# Designing a nanobody against a phage baseplate plug protein

The target is a phage baseplate plug family protein from Serratia fonticola.

Target sequence: MNIREIPLTPVNQQFTISLGEKVVNMRILWRDAAGWVLDLTDETGGMLAAGLPLVPGANLLGQFRHLGINGMLVIASDVVAEEYPTQNNLGISSHLYFVEV

Starting nanobody, numbered sequentially: EVQLVESGGGLVQPGGSLRLSCAASGVTFSNSAMGWFRQAPGKGREFVATHIDTDLPTRTNYADSVKGRFTISRDNAGNSVYLQMNSLRAEDTAVYYCLFVKKNYGQIGGSPSYWGQGTQVTVSS

Structure prediction before any mutation:
Amino acid sequence: MNIREIPLTPVNQQFTISLGEKVVNMRILWRDAAGWVLDLTDETGGMLAAGLPLVPGANLLGQFRHLGINGMLVIASDVVAEEYPTQNNLGISSHLYFVEV
Amino acid sequence: EVQLVESGGGLVQPGGSLRLSCAASGVTFSNSAMGWFRQAPGKGREFVATHIDTDLPTRTNYADSVKGRFTISRDNAGNSVYLQMNSLRAEDTAVYYCLFVKKNYGQIGGSPSYWGQGTQVTVSS
């Protein structure tokens, strides 16, 4: 089991990353009412998953097992009082992890 | 123990330049993010720039308000990051804080963040 942080900052951002053996483009945007949301596209720009809220308590890819990504995306906070990602804490006290089996 | 010391702040005229430095001790840059936040009088801290150096390709990010004018960089040999601030404006007046965040591998959690004491930047005629 491999666990690694996907480093983020509290700004809209987009980058290419390998999640297991699958190369994806990860886009993270602030959506006022929804908070931080994640979109995944493949190497050709094809949409894999869209509008995934960065929230604690579950595998963000739980409904996307068909994508062939052998792992989980998990949000966790180092600060009990700051359970959810905010405009000020993303990548600072609130962290995105990839957990590979 | 991790300590962050900012320097390079001061008084500068509009259109001028300053170079901020942040020296980190008790830490290595590998698997870390370093960056700058600022706080203007009567406002909360706001993001300025980060330099992320992990097992992923190195990334830098900038707030829209400073993009094209500010550049974050790292000393190749040391635990220092720099913020080159060009074309300074009155609205850049703030206390600038250095930030260091460890990035964790092998476990969830335990990614502490550290802040410097701040350095004042004043842009005024």

All structures and binding effects described here come from computation, not measurement.

## CDR2 and the target's Pro7

The first variant, Pro57Thr in the binder's CDR2, is predicted to bind better. Pro57 has no lasting contact, whereas Thr57 packs against the target's Pro7. Binder Leu56 leaves that proline, and Ser111 loses a backbone hydrogen bond to target Asp78. Removing the rigid ring may let CDR2 settle more comfortably. This becomes the working design.

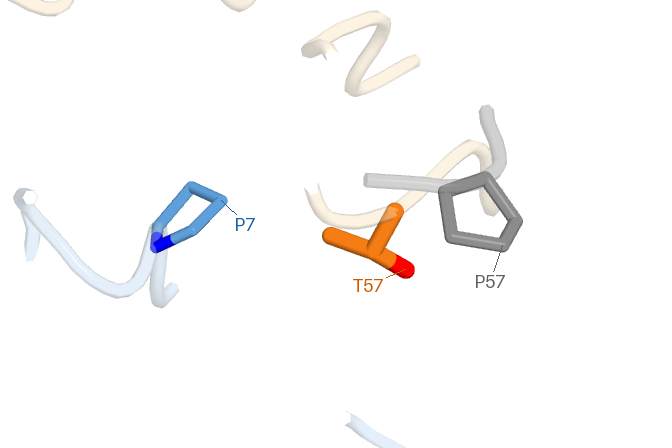
Pro57Thr beside target Pro7, with the old side chain gray, the new one orange and target residues blue. Here and below, any dashes link polar atoms that lie close in one sampled model; the description keeps to bonds found in a majority of the models.

With Ile52Met, also in CDR2, computed binding goes down. Isoleucine rests on the target's Pro7, and methionine extends to Leu8 and Thr9 as well. At target Glu5, binder Asn104 gains a backbone hydrogen bond while Ser111 loses its own bond. A compact, branched side chain may fit better than a flexible one, so Ile52 stays.

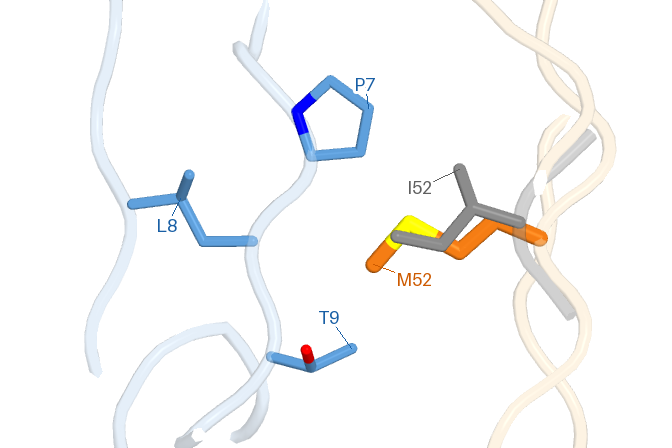
Ile52Met with target Pro7, Leu8 and Thr9.

## CDR3 and the target's N-terminal strand

Combining Gly106Asp, Ile108Trp and Ser111Lys in CDR3 gives a variant predicted to bind worse. Gly106 pairs backbone to backbone with the target's Ile3, which aspartate only grazes. Trp108 keeps Ile3 but exchanges target Tyr97 for Val74 and Val99. Lys111 gives up serine's hydrogen bond to target Glu5 and its packing on His95. The lost hydrogen bonds could explain the drop, though no mutation is isolated.

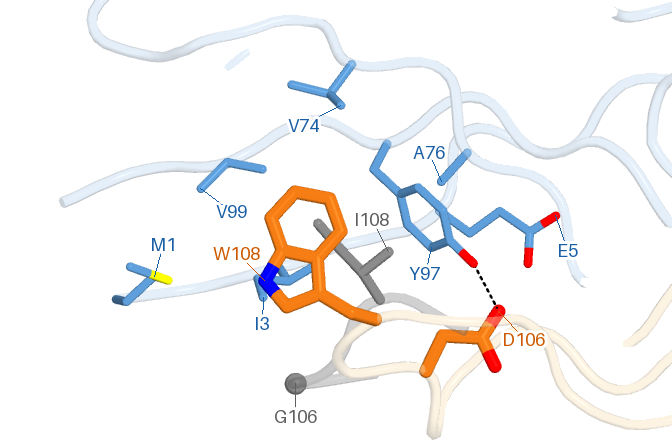
Gly106Asp and Ile108Trp among target residues including Ile3, Val74, Tyr97 and Val99.

Asp55Val in CDR2 with Tyr105Asp in CDR3 leaves computed binding about level. Asp55's salt bridge to the target's Arg4 gives way to packing by valine, and Asp105 lies against Arg4 as tyrosine does. Either the bridge matters little or the mutations offset each other. Neither is kept.

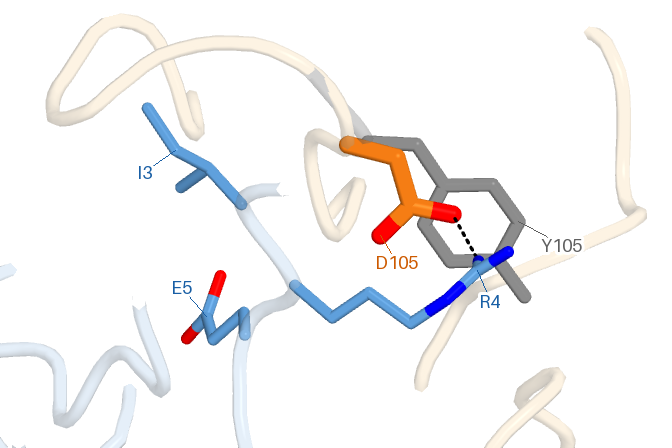
Tyr105Asp near target Ile3, Arg4 and Glu5.

Ser111Gln in CDR3 also makes little predicted difference. Like serine, glutamine hydrogen-bonds to the target's Glu5 and packs against His95, and it adds a backbone bond to Asp78. Either neutral polar side chain seems adequate, and serine remains.

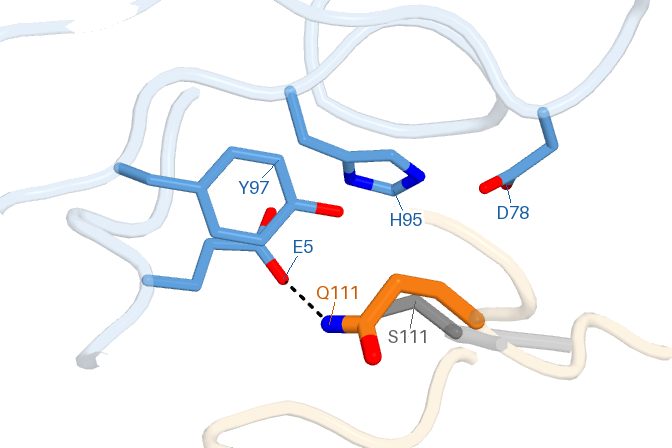
Ser111Gln with target Glu5, Asp78, His95 and Tyr97.

## Both loops, from the target's Gln13 to Ile92

For Arg59Gln in CDR2 plus Tyr105Leu and Ile108Thr in CDR3, computed binding falls sharply. In the working design, Arg59 hydrogen-bonds to the target's Pro7 backbone and Gln13 while lying against Phe15. Tyr105 covers target Arg4, and Ile108 sits on Ile3 and Tyr97. The variant cannot be placed reliably on the target, so its contacts are unknown. Losing arginine's reach or isoleucine's hydrophobic surface could each contribute.

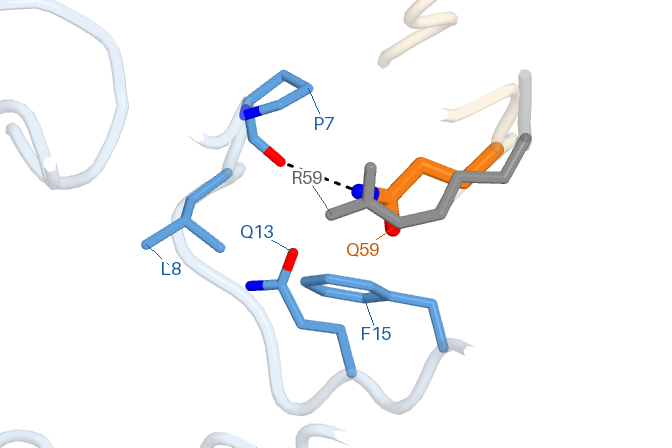
Arg59Gln with target Pro7, Leu8, Gln13 and Phe15.

The CDR3 pair Lys103Tyr and Ser113Lys is predicted to bind better. Tyr103 keeps lysine's packing on the target's Glu5 and Pro7, without the salt bridge to Glu5 or the hydrogen bond to Gly91's backbone. Where Ser113 only brushes target Ile92, Lys113 packs against it, bonds to its backbone and forms a salt bridge with Asp78.

Binder Leu99 loosens from Ile92, Gly110 loses its backbone bond to Asp78, and Ser111 leaves His95. Lysine's long stem and charged tip plausibly suit this part hydrophobic, part acidic patch, but the credit belongs to the pair. Both join the working design.

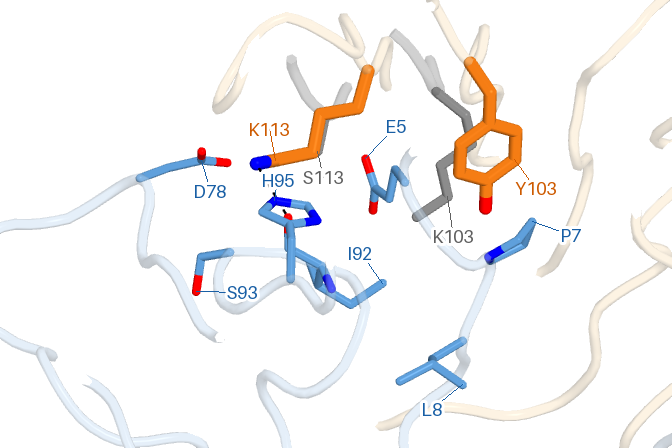
Lys103Tyr and Ser113Lys with target residues including Glu5, Pro7, Asp78 and Ile92.

## The margins of the interface

Ala33Ser in CDR1 leaves computed binding essentially unchanged. Neither residue holds a contact with the target, although binder framework residue Asn61 gains a hydrogen bond to target Gln13. The mutation is set aside.

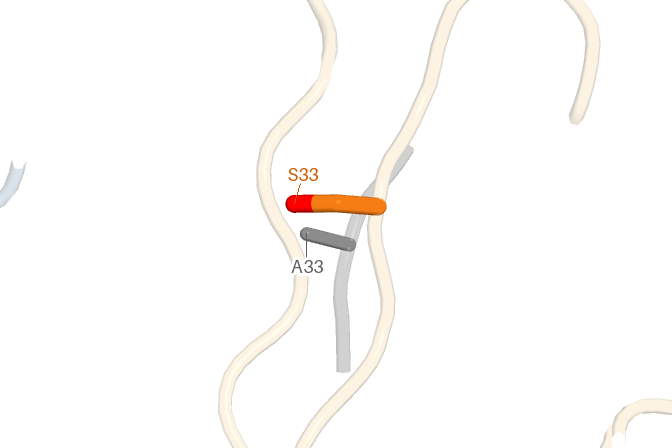
Ala33Ser, with no target residue close enough to draw.

Pro112Lys in CDR3 is predicted to bind about as well as the working design. Neither side chain engages the target, so the added charge presumably finds no partner. Proline stays.

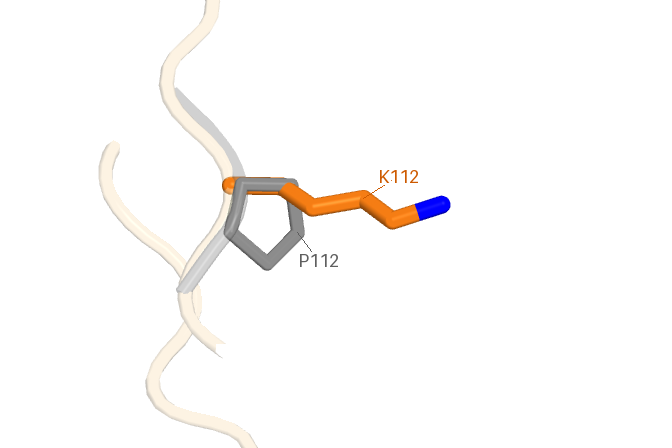
Pro112Lys, with no target residue near enough to show.

## Around the target's Arg4 to Thr9

Computed binding goes down steeply with Leu99Thr, Tyr103Ile and Tyr105Gly, all in CDR3. Thr99 loses leucine's faint contact with the target's Ile92, while Ile103 still packs on Glu5 and Pro7. Gly105 gives up tyrosine's hydrogen bond and packing with Arg4 and only skims Ile3.

CDR2 shifts too: Thr57 moves from target Pro7 to Thr16 and Ile17, and Leu56 pairs with Ser18's backbone. Binder Asn61 leaves target Val11, and Lys113's salt bridge breaks. Together, these smaller side chains may let the whole interface slip.

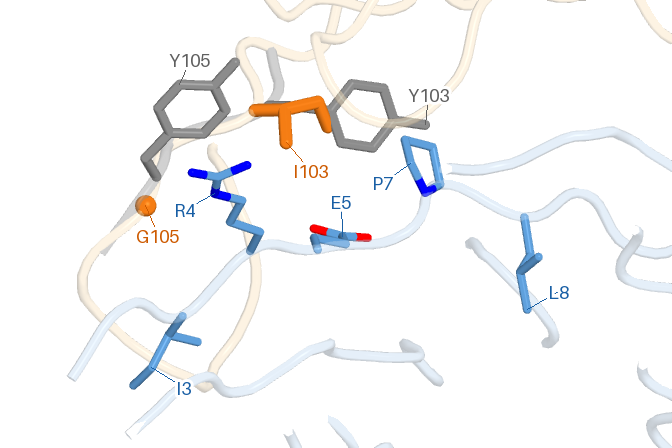
Tyr103Ile and Tyr105Gly along target Ile3, Arg4, Glu5, Pro7 and Leu8.

Leu56Ile in CDR2, with Tyr105Asp and Gln107Asn in CDR3, is predicted to bind worse. Leu56 spans the target's Arg4 and Ile17, whereas isoleucine keeps Ile17, drops Arg4 and pairs with Ser18's backbone. Asp105 replaces a hydrogen bond to Arg4 with a salt bridge, and residue 107 remains marginal near target Ile3 and Tyr97. The new charge pair is evidently not enough to carry this combination.

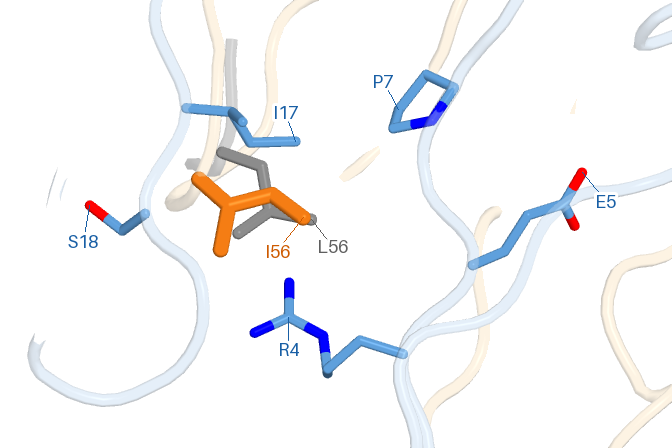
Leu56Ile with target Arg4, Ile17, Ser18 and their neighbors.

Thr50Ser in CDR2 has little effect on computed binding. Serine keeps threonine's packing on the target's Thr9 and adds a hydrogen bond, but binder Asn61 loses its bond to the same residue. This looks like an even exchange, and Thr50 is retained.

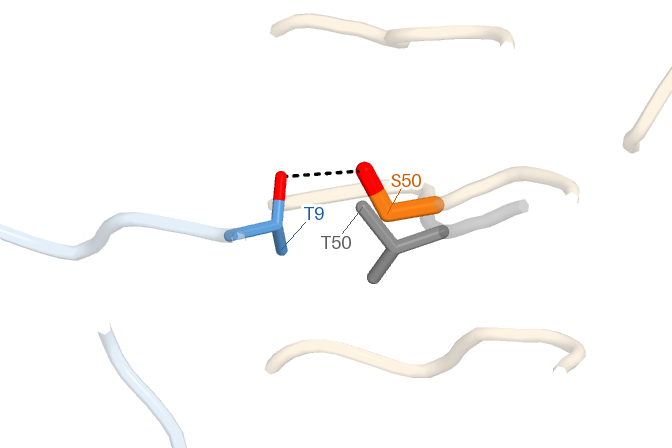
Thr50Ser beside target Thr9.

A variant carrying Leu56Ser and Arg59Ser in CDR2 and Gly109Ala in CDR3 is predicted to bind much worse. No dependable pose emerges. Serine is probably too short to replace Leu56 on the target's Arg4 and Ile17, or Arg59 on Pro7, Gln13 and Phe15. Alanine might also disturb Gly109's backbone hydrogen bond to target Tyr97. Both variants that remove Arg59 fare badly, but both carry other mutations.

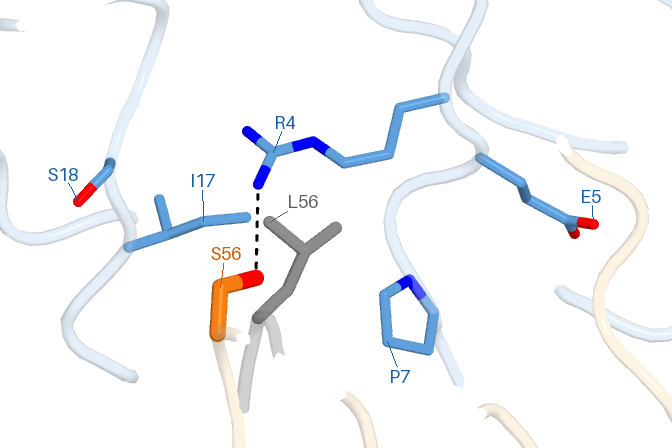
Leu56Ser with target residues including Arg4, Pro7 and Ile17.

Tyr103Trp alone, in CDR3, sends computed binding far down. Tryptophan keeps tyrosine's packing on the target's Glu5 and Pro7 and even adds a hydrogen bond to Glu5. The contacts do not explain the loss, though the larger ring may fit poorly. Tyr103 stays.

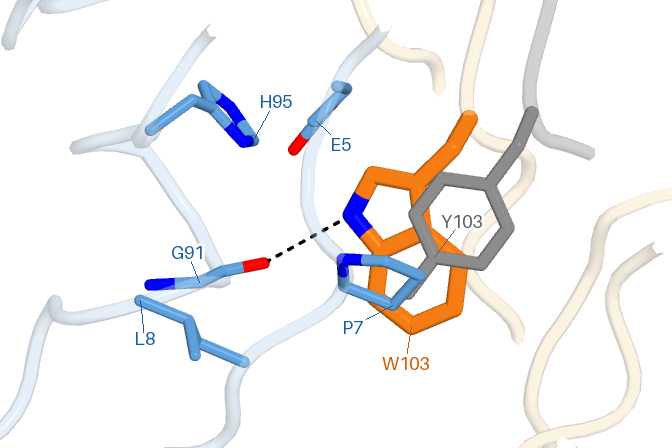
Tyr103Trp with target Glu5, Pro7, Leu8, Gly91 and His95.

With Thr54Leu and Asp55Thr in CDR2 and Leu99Asn in CDR3, the binder is predicted to bind worse. Leu54 still rests on the target's Pro7, but Thr55 loses the Arg4 salt bridge and Asn99 no longer brushes Ile92. Binder Leu56 comes away from Arg4 and Ile17, and Thr57 from Pro7. Since an earlier variant tolerates losing that bridge, the wider loosening of CDR2 may matter more.

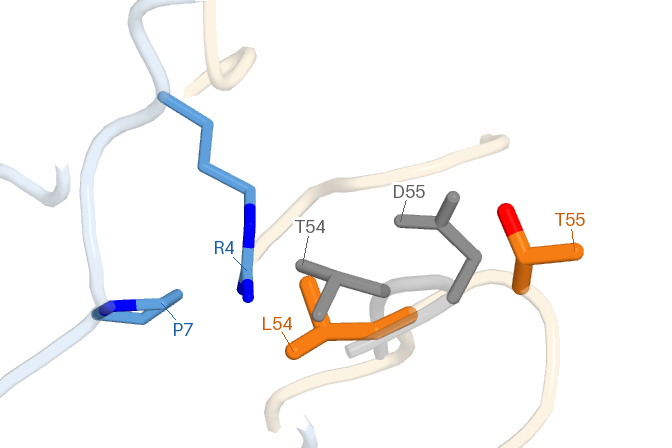
Thr54Leu and Asp55Thr near target Arg4 and Pro7.

Ala33Ser in CDR1, with Val101Ile and Tyr105Pro in CDR3, makes computed binding go up. Ser33 again makes no contact, and binder Asn61 again gains its bond to target Gln13. Ile101 just reaches the target's Gly91, where valine has no steady contact. Pro105 gives up tyrosine's hold on Arg4, only grazing it and Ile3.

These contacts hardly explain the gain. Ala33Ser alone is neutral, which points toward the CDR3 mutations, perhaps through proline stiffening the loop. All three are kept.

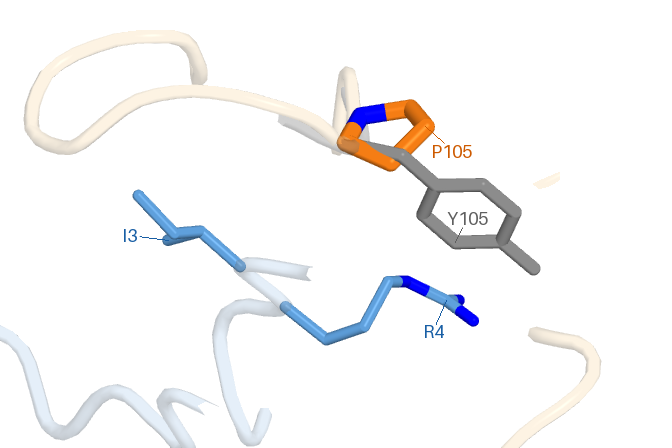
Tyr105Pro near target Ile3 and Arg4.

## The interface as a whole

The best design carries Ala33Ser, Pro57Thr, Val101Ile, Lys103Tyr, Tyr105Pro and Ser113Lys. It is predicted to bind far better than the starting nanobody, with a confidently modelled interface.

Final sequence: EVQLVESGGGLVQPGGSLRLSCAASGVTFSNSSMGWFRQAPGKGREFVATHIDTDLTTRTNYADSVKGRFTISRDNAGNSVYLQMNSLRAEDTAVYYCLFIKYNPGQIGGSPKYWGQGTQVTVSS

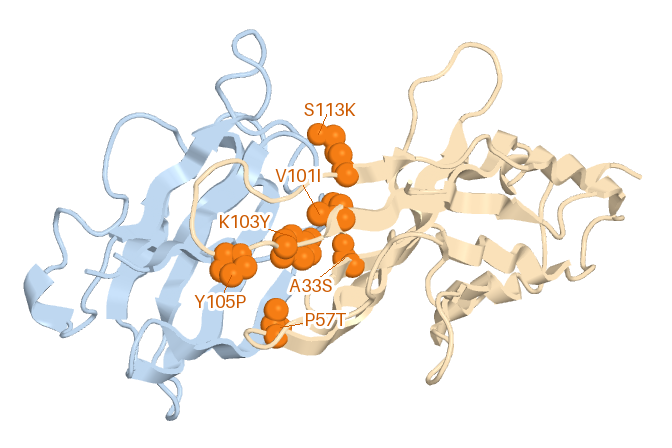
The final complex, with the target pale blue, the binder pale orange and side chains that differ from the start as orange spheres.

The predictions favor a binder that surrounds the target's Pro7 with modest side chains, Ile52, Thr54 and Thr57, alongside Tyr103. In CDR2, they favor keeping leucine at 56 against target Arg4 and Ile17, and a long hydrogen-bonding arginine at 59. Framework Phe47 and Asn61 cover the target's loop around Thr9 and Val11, while Phe37 rests on Ile92.

In CDR3, the favored pattern has glycines at 106 and 109 making backbone bonds to target Ile3 and Tyr97, with a hydrophobic Ile108 between them. A neutral polar residue at 111 meets target Glu5, and lysine at 113 spans Asp78 and Ile92. Position 105 can do without a firm contact.

The clearest mutations to avoid are Tyr103Trp and Ile52Met, each of which lowers computed binding on its own despite adding contacts. Shortening Arg59 or replacing the CDR3 glycines also looks risky, although that evidence comes only from combined mutations.